Q: What is the target?

A: It is an archaeal protein with a ligand-binding domain of the AsnC/Lrp family of transcription regulators. The sequence shown may be just one domain of it.

Q: The target sequence is: MQRRGAIQAGLQNLKPEKEKQLKKFIKNSPVVNYAPRLIGKFDLLVSIKSKDLQDFYGFVDEFRTNFPGIIHSFDSMLVEEQIKVSTNQYTEILKKQA

The starting binder, a 93-residue miniprotein, is: SKEEKIEKFAEKEEEDVKEIIEVLIERNGIKDPKKAKEFSKILKRAVRGAAEAGINGDFEILDESLDELSEFLSRKDLVIVFNLLMDYIDLLQ

Co-folded model of the target and the binder:
């Protein structure tokens, strides 16, 4: 059973060569299934499905290590257990993080 | 048909997301009623975009909607909403 996680990374100093390296890194990562670039905020979202916590945090560590100086902000969310997939799960998370 | 599945899913989930829309409006300080209505419309389109992605593999609507949502939401809240939308894709694949 795979676990869902997501990363949001604010990017800076993204020159064409670094952008190519980033795209290649994402494309070659087996745990990533969708990674849209946000033009309005210069942000990257990464959807991750991993077998365990080690795969998720291994990707996070590798990502941050390979792109020093271009990530200026970083947020992640790992769903450790999904007994039931529902919209209410996320609503409750948002209420709790006030 | 695929189109019917997308419409049925989008209509059902638009009702289910009403509460999360109101929570996000409050959390992100969207006080202008016109902007709150715009945000609500964009999130509902993102749900349809997730359905298009899950059923047809077409991410164009979802990509555009995520970019628009980023103008309204903090980075932390956007990550949470992104996970929700990815769950919708998985339900439909």
């Amino acid at each position: 059973m795979q676990r869902r996680g997501a990363i949001q990374a604010g990017l800076q100093n993204l020159k064409p060569e670094k952008e190519k390296q980033l795209k290649k890194f994402i494309k070659n990562s087996p745990v990533v299934n969708y990674a849209p670039r946000l033009i309005g905020k210069f942000d990257l979202l990464v959807s991750i499905k991993s077998k365990d916590l080690q795969d998720f945090y291994g990707f996070v560590d590798e990502f941050r290590t390979n792109f020093p100086g271009i990530i200026h902000s970083f947020d992640s969310m790992l769903v450790e257990e999904q007994i039931k997939v529902s919209t209410n799960q996320y609503t409750e998370i948002l209420k709790k993080q006030a | 048909s695929k189109e019917e599945k997308i419409e049925k899913f989008a209509e059902k989930e638009e009702e289910d997301v009403k509460e999360i829309i109101e929570v996000l409006i409050e959390r992100n300080g969207i006080k202008d009623p016109k902007k709150a209505k715009e945000f609500s419309k964009i999130l509902k389109r993102a749900v349809r975009g997730a359905a298009e992605a899950g059923i047809n593999g077409d991410f164009e609507i979802l990509d555009e909607s995520l970019d628009e949502l980023s103008e309204f939401l903090s980075r932390k809240d956007l990550v949470i909403v992104f996970n929700l939308l990815m769950d919708y894709i998985d339900l439909l694949q």

Where do they meet?

A: The target offers a strand surface that includes Arg4, Ala6, Gln8, Leu45 and Met77, a loop running from Tyr34 to Lys41, and a helical stretch from Thr87 to Gln97. The binder's fourth helix lies across the strands and touches the helical stretch. Its third helix follows the loop, and its first meets the helical stretch. All structures and binding effects here are computed, not measured.

Q: Each design is compared with its parent, the best so far. What does V79F do?

A: Predicted affinity rises. The binder's Val79, in the fourth helix, touches the target's Ala6, Gln8, Asp75 and Met77. Phenylalanine keeps these and also reaches Ile7, Leu45 and Ser76. Its broad ring probably covers strand surface that valine is too short to bury. This design becomes the parent.

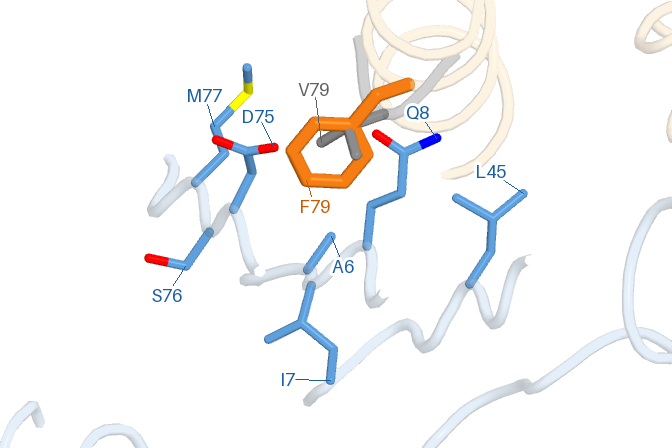
V79F beside the target's Ala6, Gln8, Leu45 and Met77, with the old side chain gray, the new one orange and target residues blue. Here and below, any dashes link polar atoms that lie close in one sampled model; the text goes by what most predictions agree on, which may be fewer bonds.

Q: What about L62M with F82H?

A: The design is far inferior by the score. In the third helix, methionine at 62 touches the target's Tyr34 just as leucine does. In the fourth, the binder's Phe82 nestles among the target's Ala6, Tyr34, Pro36, Leu45, Val46 and Ser47, while histidine retains only Tyr34 and Leu45. A smaller, more polar ring in this largely nonpolar hollow is the likelier cause, though the edits are not separated.

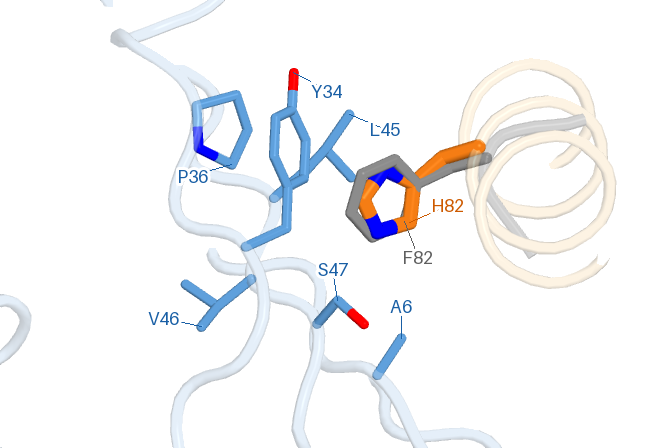
F82H among the target's Ala6, Tyr34, Pro36, Leu45, Val46 and Ser47.

Q: And F59Y?

A: Predicted affinity holds about level, so the parent stays. Either ring at this third-helix position rests against the target's Tyr34, and the added hydroxyl finds no hydrogen-bond partner on the target.

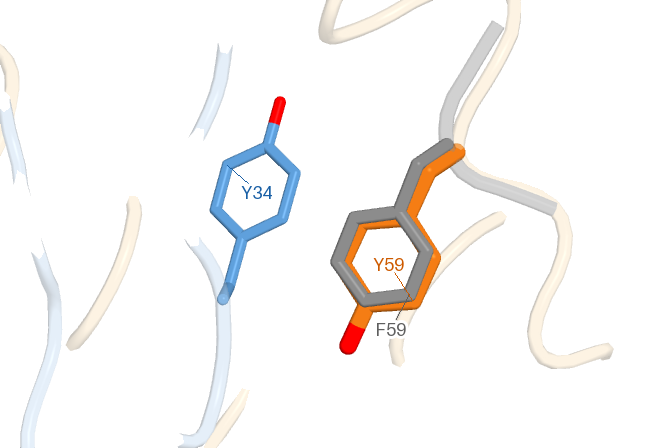
F59Y next to the target's Tyr34.

Q: How do I20F and D67N fare together?

A: They give a design that is superior by the score. In the first helix, Phe20 keeps isoleucine's contacts with the target's Tyr90, Thr91 and Leu94 and adds Thr87, which the binder's Glu13 and Asp16 now reach too. In the third helix, Asp67 only grazes the target's Ile39 in this parent, whereas asparagine hydrogen-bonds to the backbone of Arg37 and Ile39 and lies against Leu38. An amide can donate hydrogen bonds, which a charged carboxylate cannot. Either edit could account for the gain, and both are carried forward.

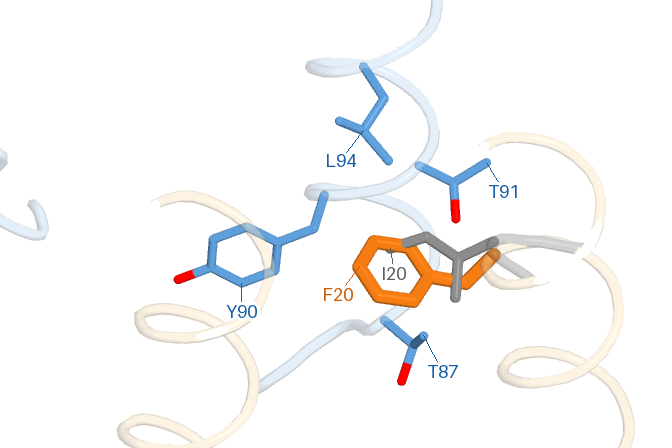
I20F against the target's Thr87, Tyr90, Thr91 and Leu94.

Q: What happens with R75L?

A: Predicted affinity falls. The binder's Arg75, in the fourth helix, forms a salt bridge with the target's Asp43 and a hydrogen bond with Ser73. Leucine keeps a backbone hydrogen bond to Gln8 and still touches Asp43, but can make neither side-chain bond. This polar spot appears to favor a long, positively charged partner.

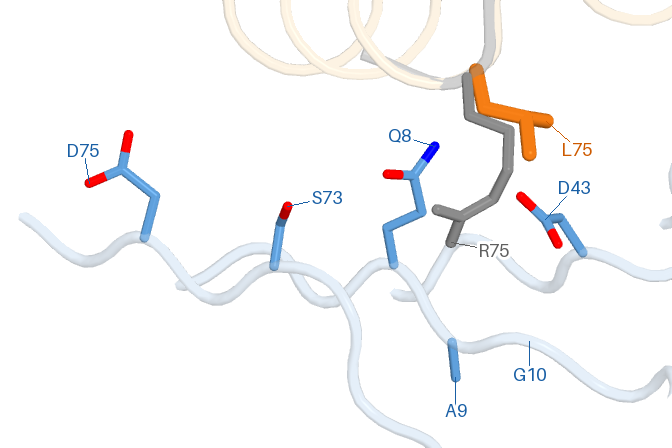
R75L near the target's Gln8, Asp43 and Ser73.

Q: What does F20L do?

A: The score is essentially unchanged, and Phe20 stays. Of the target's Thr87, Tyr90, Thr91 and Leu94, leucine touches only Thr91. The contacts don't explain why that loss costs so little, but the ring seems dispensable here.

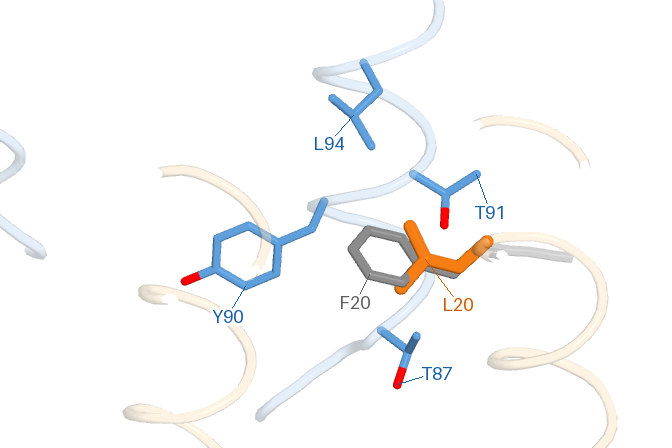
F20L beside the target's Thr87, Tyr90, Thr91 and Leu94.

Q: And N67D with Y88F?

A: Predicted affinity hardly moves, and neither edit is kept. Aspartate at 67 gives up the hydrogen bonds to the target's loop backbone and just brushes Arg37. Phenylalanine at 88, in the fourth helix, still touches the target's Val85 but lacks the hydroxyl that bonds to Thr87. These bonds may be worth little, perhaps because water can replace them, or the edits may offset each other. The earlier gain from I20F with D67N therefore remains unassigned.

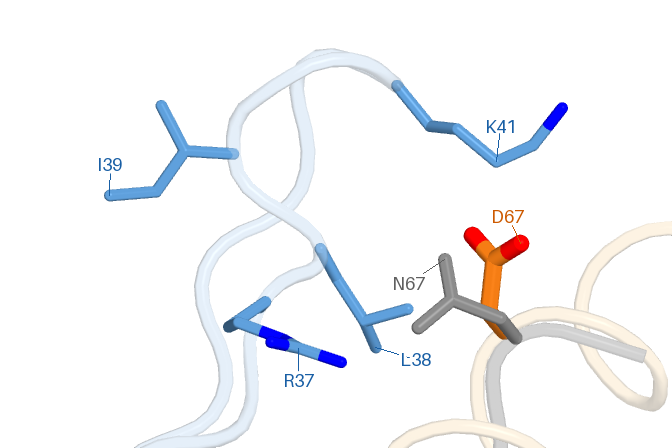
N67D along the target's Arg37, Leu38, Ile39 and Lys41.

Q: What comes of F79A with N83D?

A: Predicted affinity falls sharply. Alanine at 79 gives up the ring's wide coverage of the strands, leaving only a faint touch on the target's Gln8. One turn along the helix, Asp83 trades asparagine's side-chain hydrogen bond to the target's Arg4 for a salt bridge, and loses Met77. The uncovered strand surface plausibly outweighs the new charge pair, although burying an aspartate could carry its own cost.

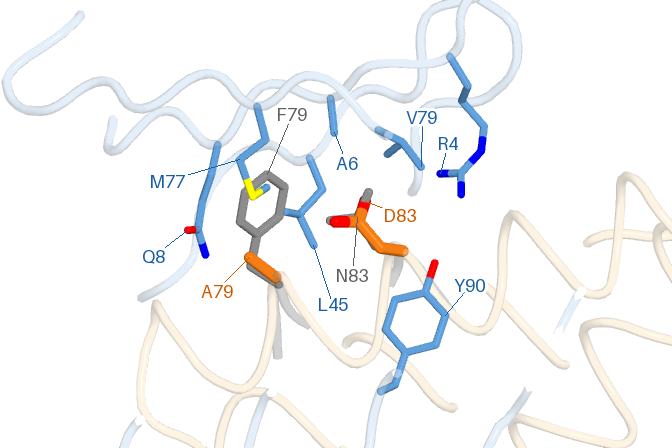
N83D and F79A with the target's Arg4, Ala6, Gln8, Leu45, Met77 and Tyr90.

Q: How about F59M and D90V?

A: The design is on a par with the parent by the score, and is set aside. Methionine at 59 maintains the contact with the target's Tyr34. Near the end of the fourth helix, the binder's Asp90 has a salt bridge to the target's Lys49, while valine leans on Arg4 instead. That bridge at the interface's edge does not appear essential.

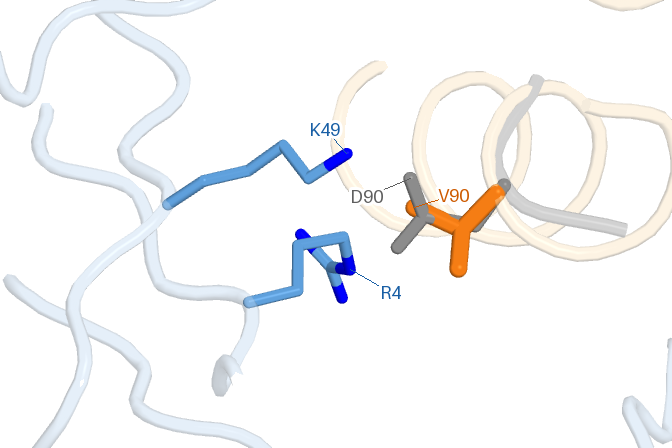
D90V near the target's Arg4 and Lys49.

Q: What about K8E with F79V?

A: This one is inferior by the score. The binder's position 8, in the first helix, has no lasting target contact as lysine or glutamate. Valine at 79 loses the target's Ile7 and Leu45. K8E could act indirectly, but the result agrees with the isolated V79F edit and suggests again that the ring's reach matters.

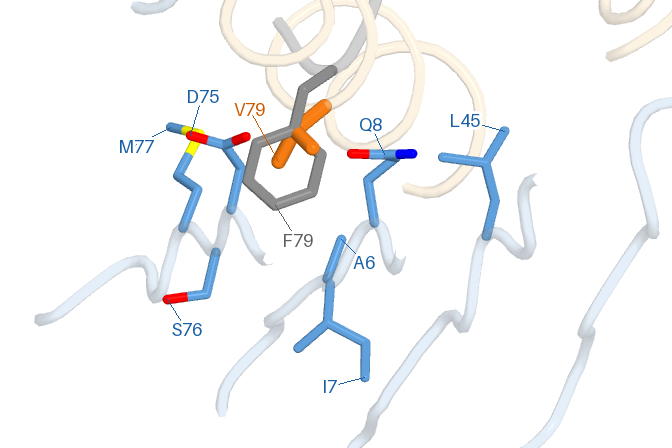
F79V over the target's Ala6, Ile7, Gln8, Leu45 and Met77.

Q: What does L24F bring?

A: It brings a fall in predicted affinity. Both side chains at this first-helix position touch only the target's Leu94, so the extra bulk gains no partner. Meanwhile the binder's Glu13 and Asp16 lose the target's Thr87, and its Asp77 loses Leu94. The ring may nudge the first helix out of its seat.

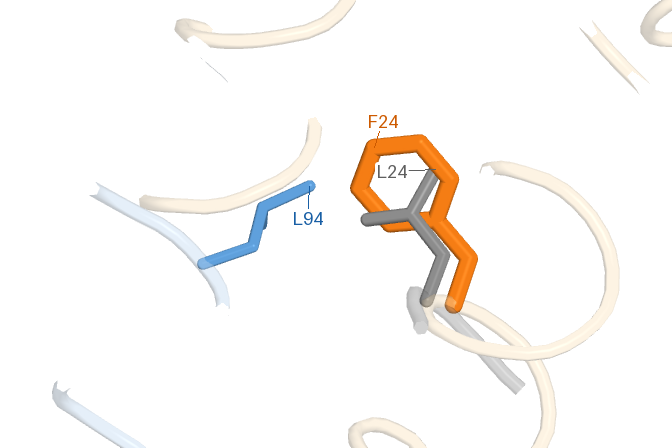
L24F against the target's Leu94.

Q: How does F59Y do on the present parent, which carries Phe20 and Asn67?

A: Again the score shows no real difference, and the edit is dropped. Tyrosine meets the target's Tyr34 as phenylalanine does, and the other contacts stay put.

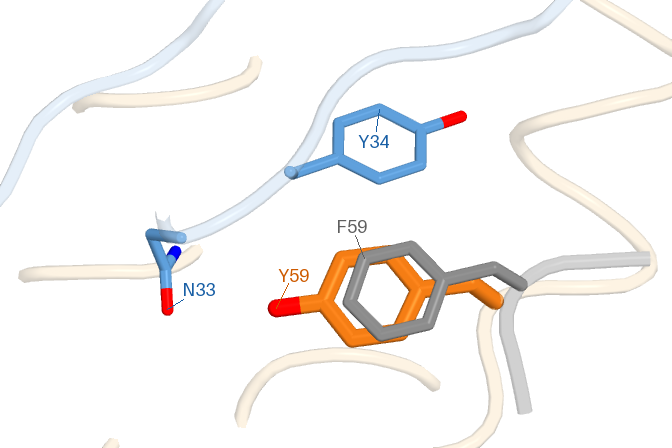
F59Y with the target's Asn33 and Tyr34.

Q: And F79D with L84R?

A: The pair is far inferior by the score. Aspartate at 79 hydrogen-bonds to the target's Gln8 and touches Met77, but abandons the rest of the ring's footprint. Arginine at 84, also in the fourth helix, keeps leucine's contacts with the target's Thr87 and Tyr90. Both edits put charge where a nonpolar side chain sits in the parent, so both may cost something, though the visible loss is greater at 79.

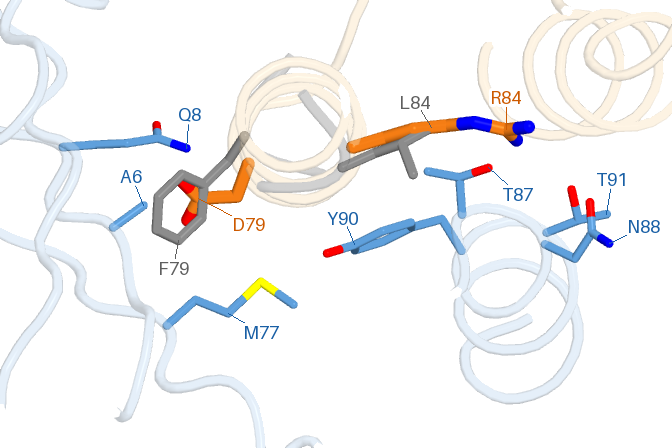
F79D and L84R with the target's Ala6, Gln8, Met77, Thr87 and Tyr90.

Q: What follows from L78Y with N83Y?

A: A large fall in predicted affinity follows. Tyrosine at 78, in the fourth helix, touches the target's Leu45 as leucine does. Tyrosine at 83 keeps Met77 and Tyr90 and spreads onto Gly5 and Ala6, but forfeits asparagine's hydrogen bonds to the target's Arg4. Those lost bonds, or crowding from two bulky rings, could be responsible.

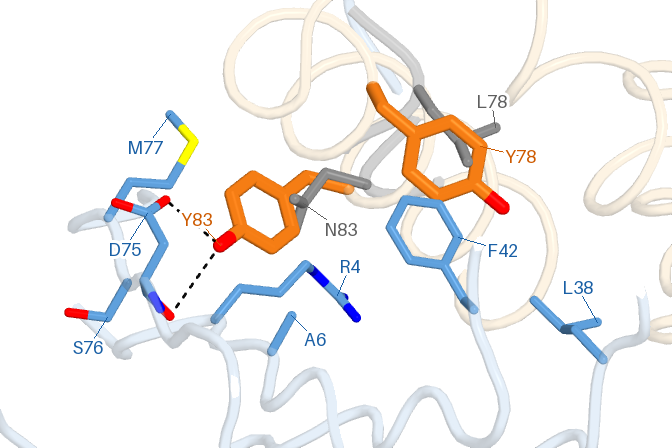
N83Y and L78Y with the target's Arg4, Ala6, Leu38 and Met77.

Q: What about D63E with L91Y?

A: Predicted affinity rises, and this design becomes the parent. In the third helix, Glu63 preserves aspartate's hydrogen bond to the target's Tyr34, and its longer chain lies against Pro36 and Arg37 instead of the Tyr34 ring. Tyrosine at 91, at the end of the fourth helix, touches the target's Val85 as leucine does. Better reach along the loop is a plausible reason, but a larger side chain over Val85 could also contribute.

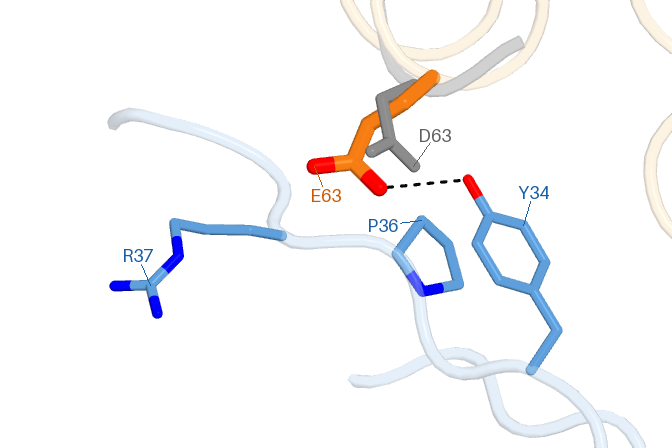
D63E beside the target's Tyr34, Pro36 and Arg37.

Q: What does L62I do?

A: It leaves predicted affinity about where it is, so Leu62 remains. Isoleucine offers the target's Tyr34 a similar nonpolar surface, and the different branching seems to matter little.

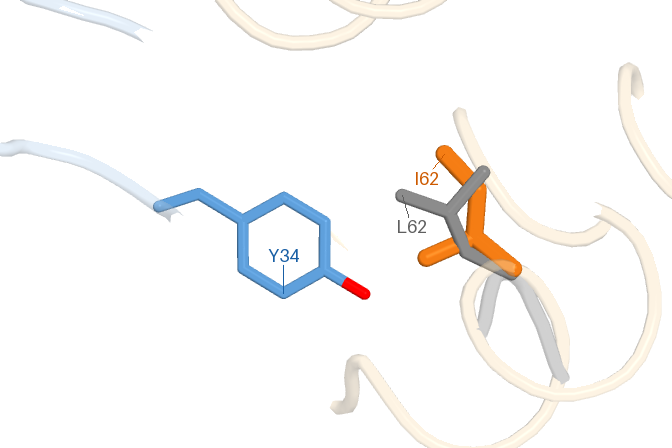
L62I next to the target's Tyr34.

Q: And L62P with D87E?

A: The design is inferior by the score. Glutamate at 87, in the fourth helix, keeps aspartate's salt bridge to the target's Arg4 and hydrogen bond to Tyr90. Proline at 62 loses the target's Tyr34, as do the binder's Phe59 and Glu63, while its Glu60 and Ile61 come into contact with it. Proline lacks the backbone NH that a helix relies on, so distortion of the third helix is the likelier cause.

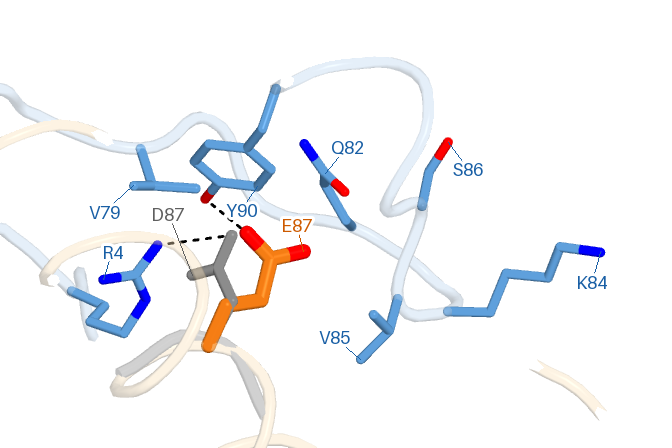
D87E with the target's Arg4, Val85 and Tyr90.

Q: Which design is best overall?

A: It is the one carrying I20F, D63E, D67N, V79F and L91Y, and its predicted affinity is far above that of the start. The modelled interface is a confident one.

Its sequence is: SKEEKIEKFAEKEEEDVKEFIEVLIERNGIKDPKKAKEFSKILKRAVRGAAEAGINGDFEILEESLNELSEFLSRKDLFIVFNLLMDYIDYLQ

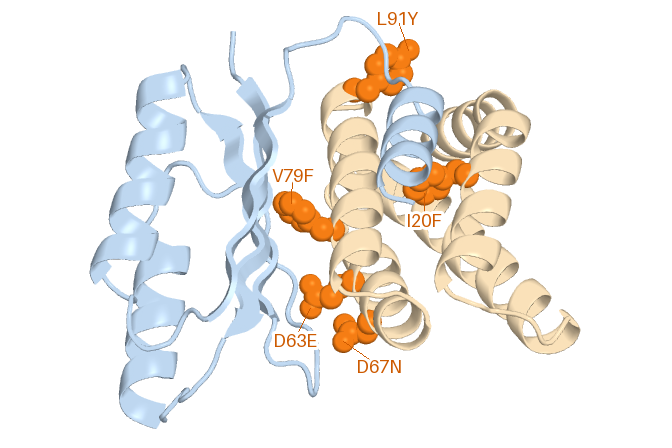
The final complex, with the target pale blue, the binder pale orange and the side chains that differ from the start as orange spheres.

Q: So what does this target want from a binder?

A: The predictions favor a helix laying large nonpolar rings on the target's strands. Phenylalanine at binder position 79 has the clearest support, and Phe82 appears to fill the hollow by the target's Tyr34 and Leu45. Around them, the favored design has Arg75 paired with the target's Asp43, and Asn83 and an acidic residue at 87 facing its Arg4.

Along the target's loop, the predictions favor keeping Glu63 and Asn67, though each improves the score only alongside another edit, Tyr91 and Phe20 respectively. Binder positions 20, 59 and 62 accept more than one nonpolar side chain, and the polar bonds made by 67, 88 and 90 seem negotiable.

They disfavor a small side chain at 79, leucine at 75 and phenylalanine at 24. On the evidence of paired edits, they also argue against charge at 79 or 84, histidine at 82, tyrosines at 78 and 83, and proline within the third helix.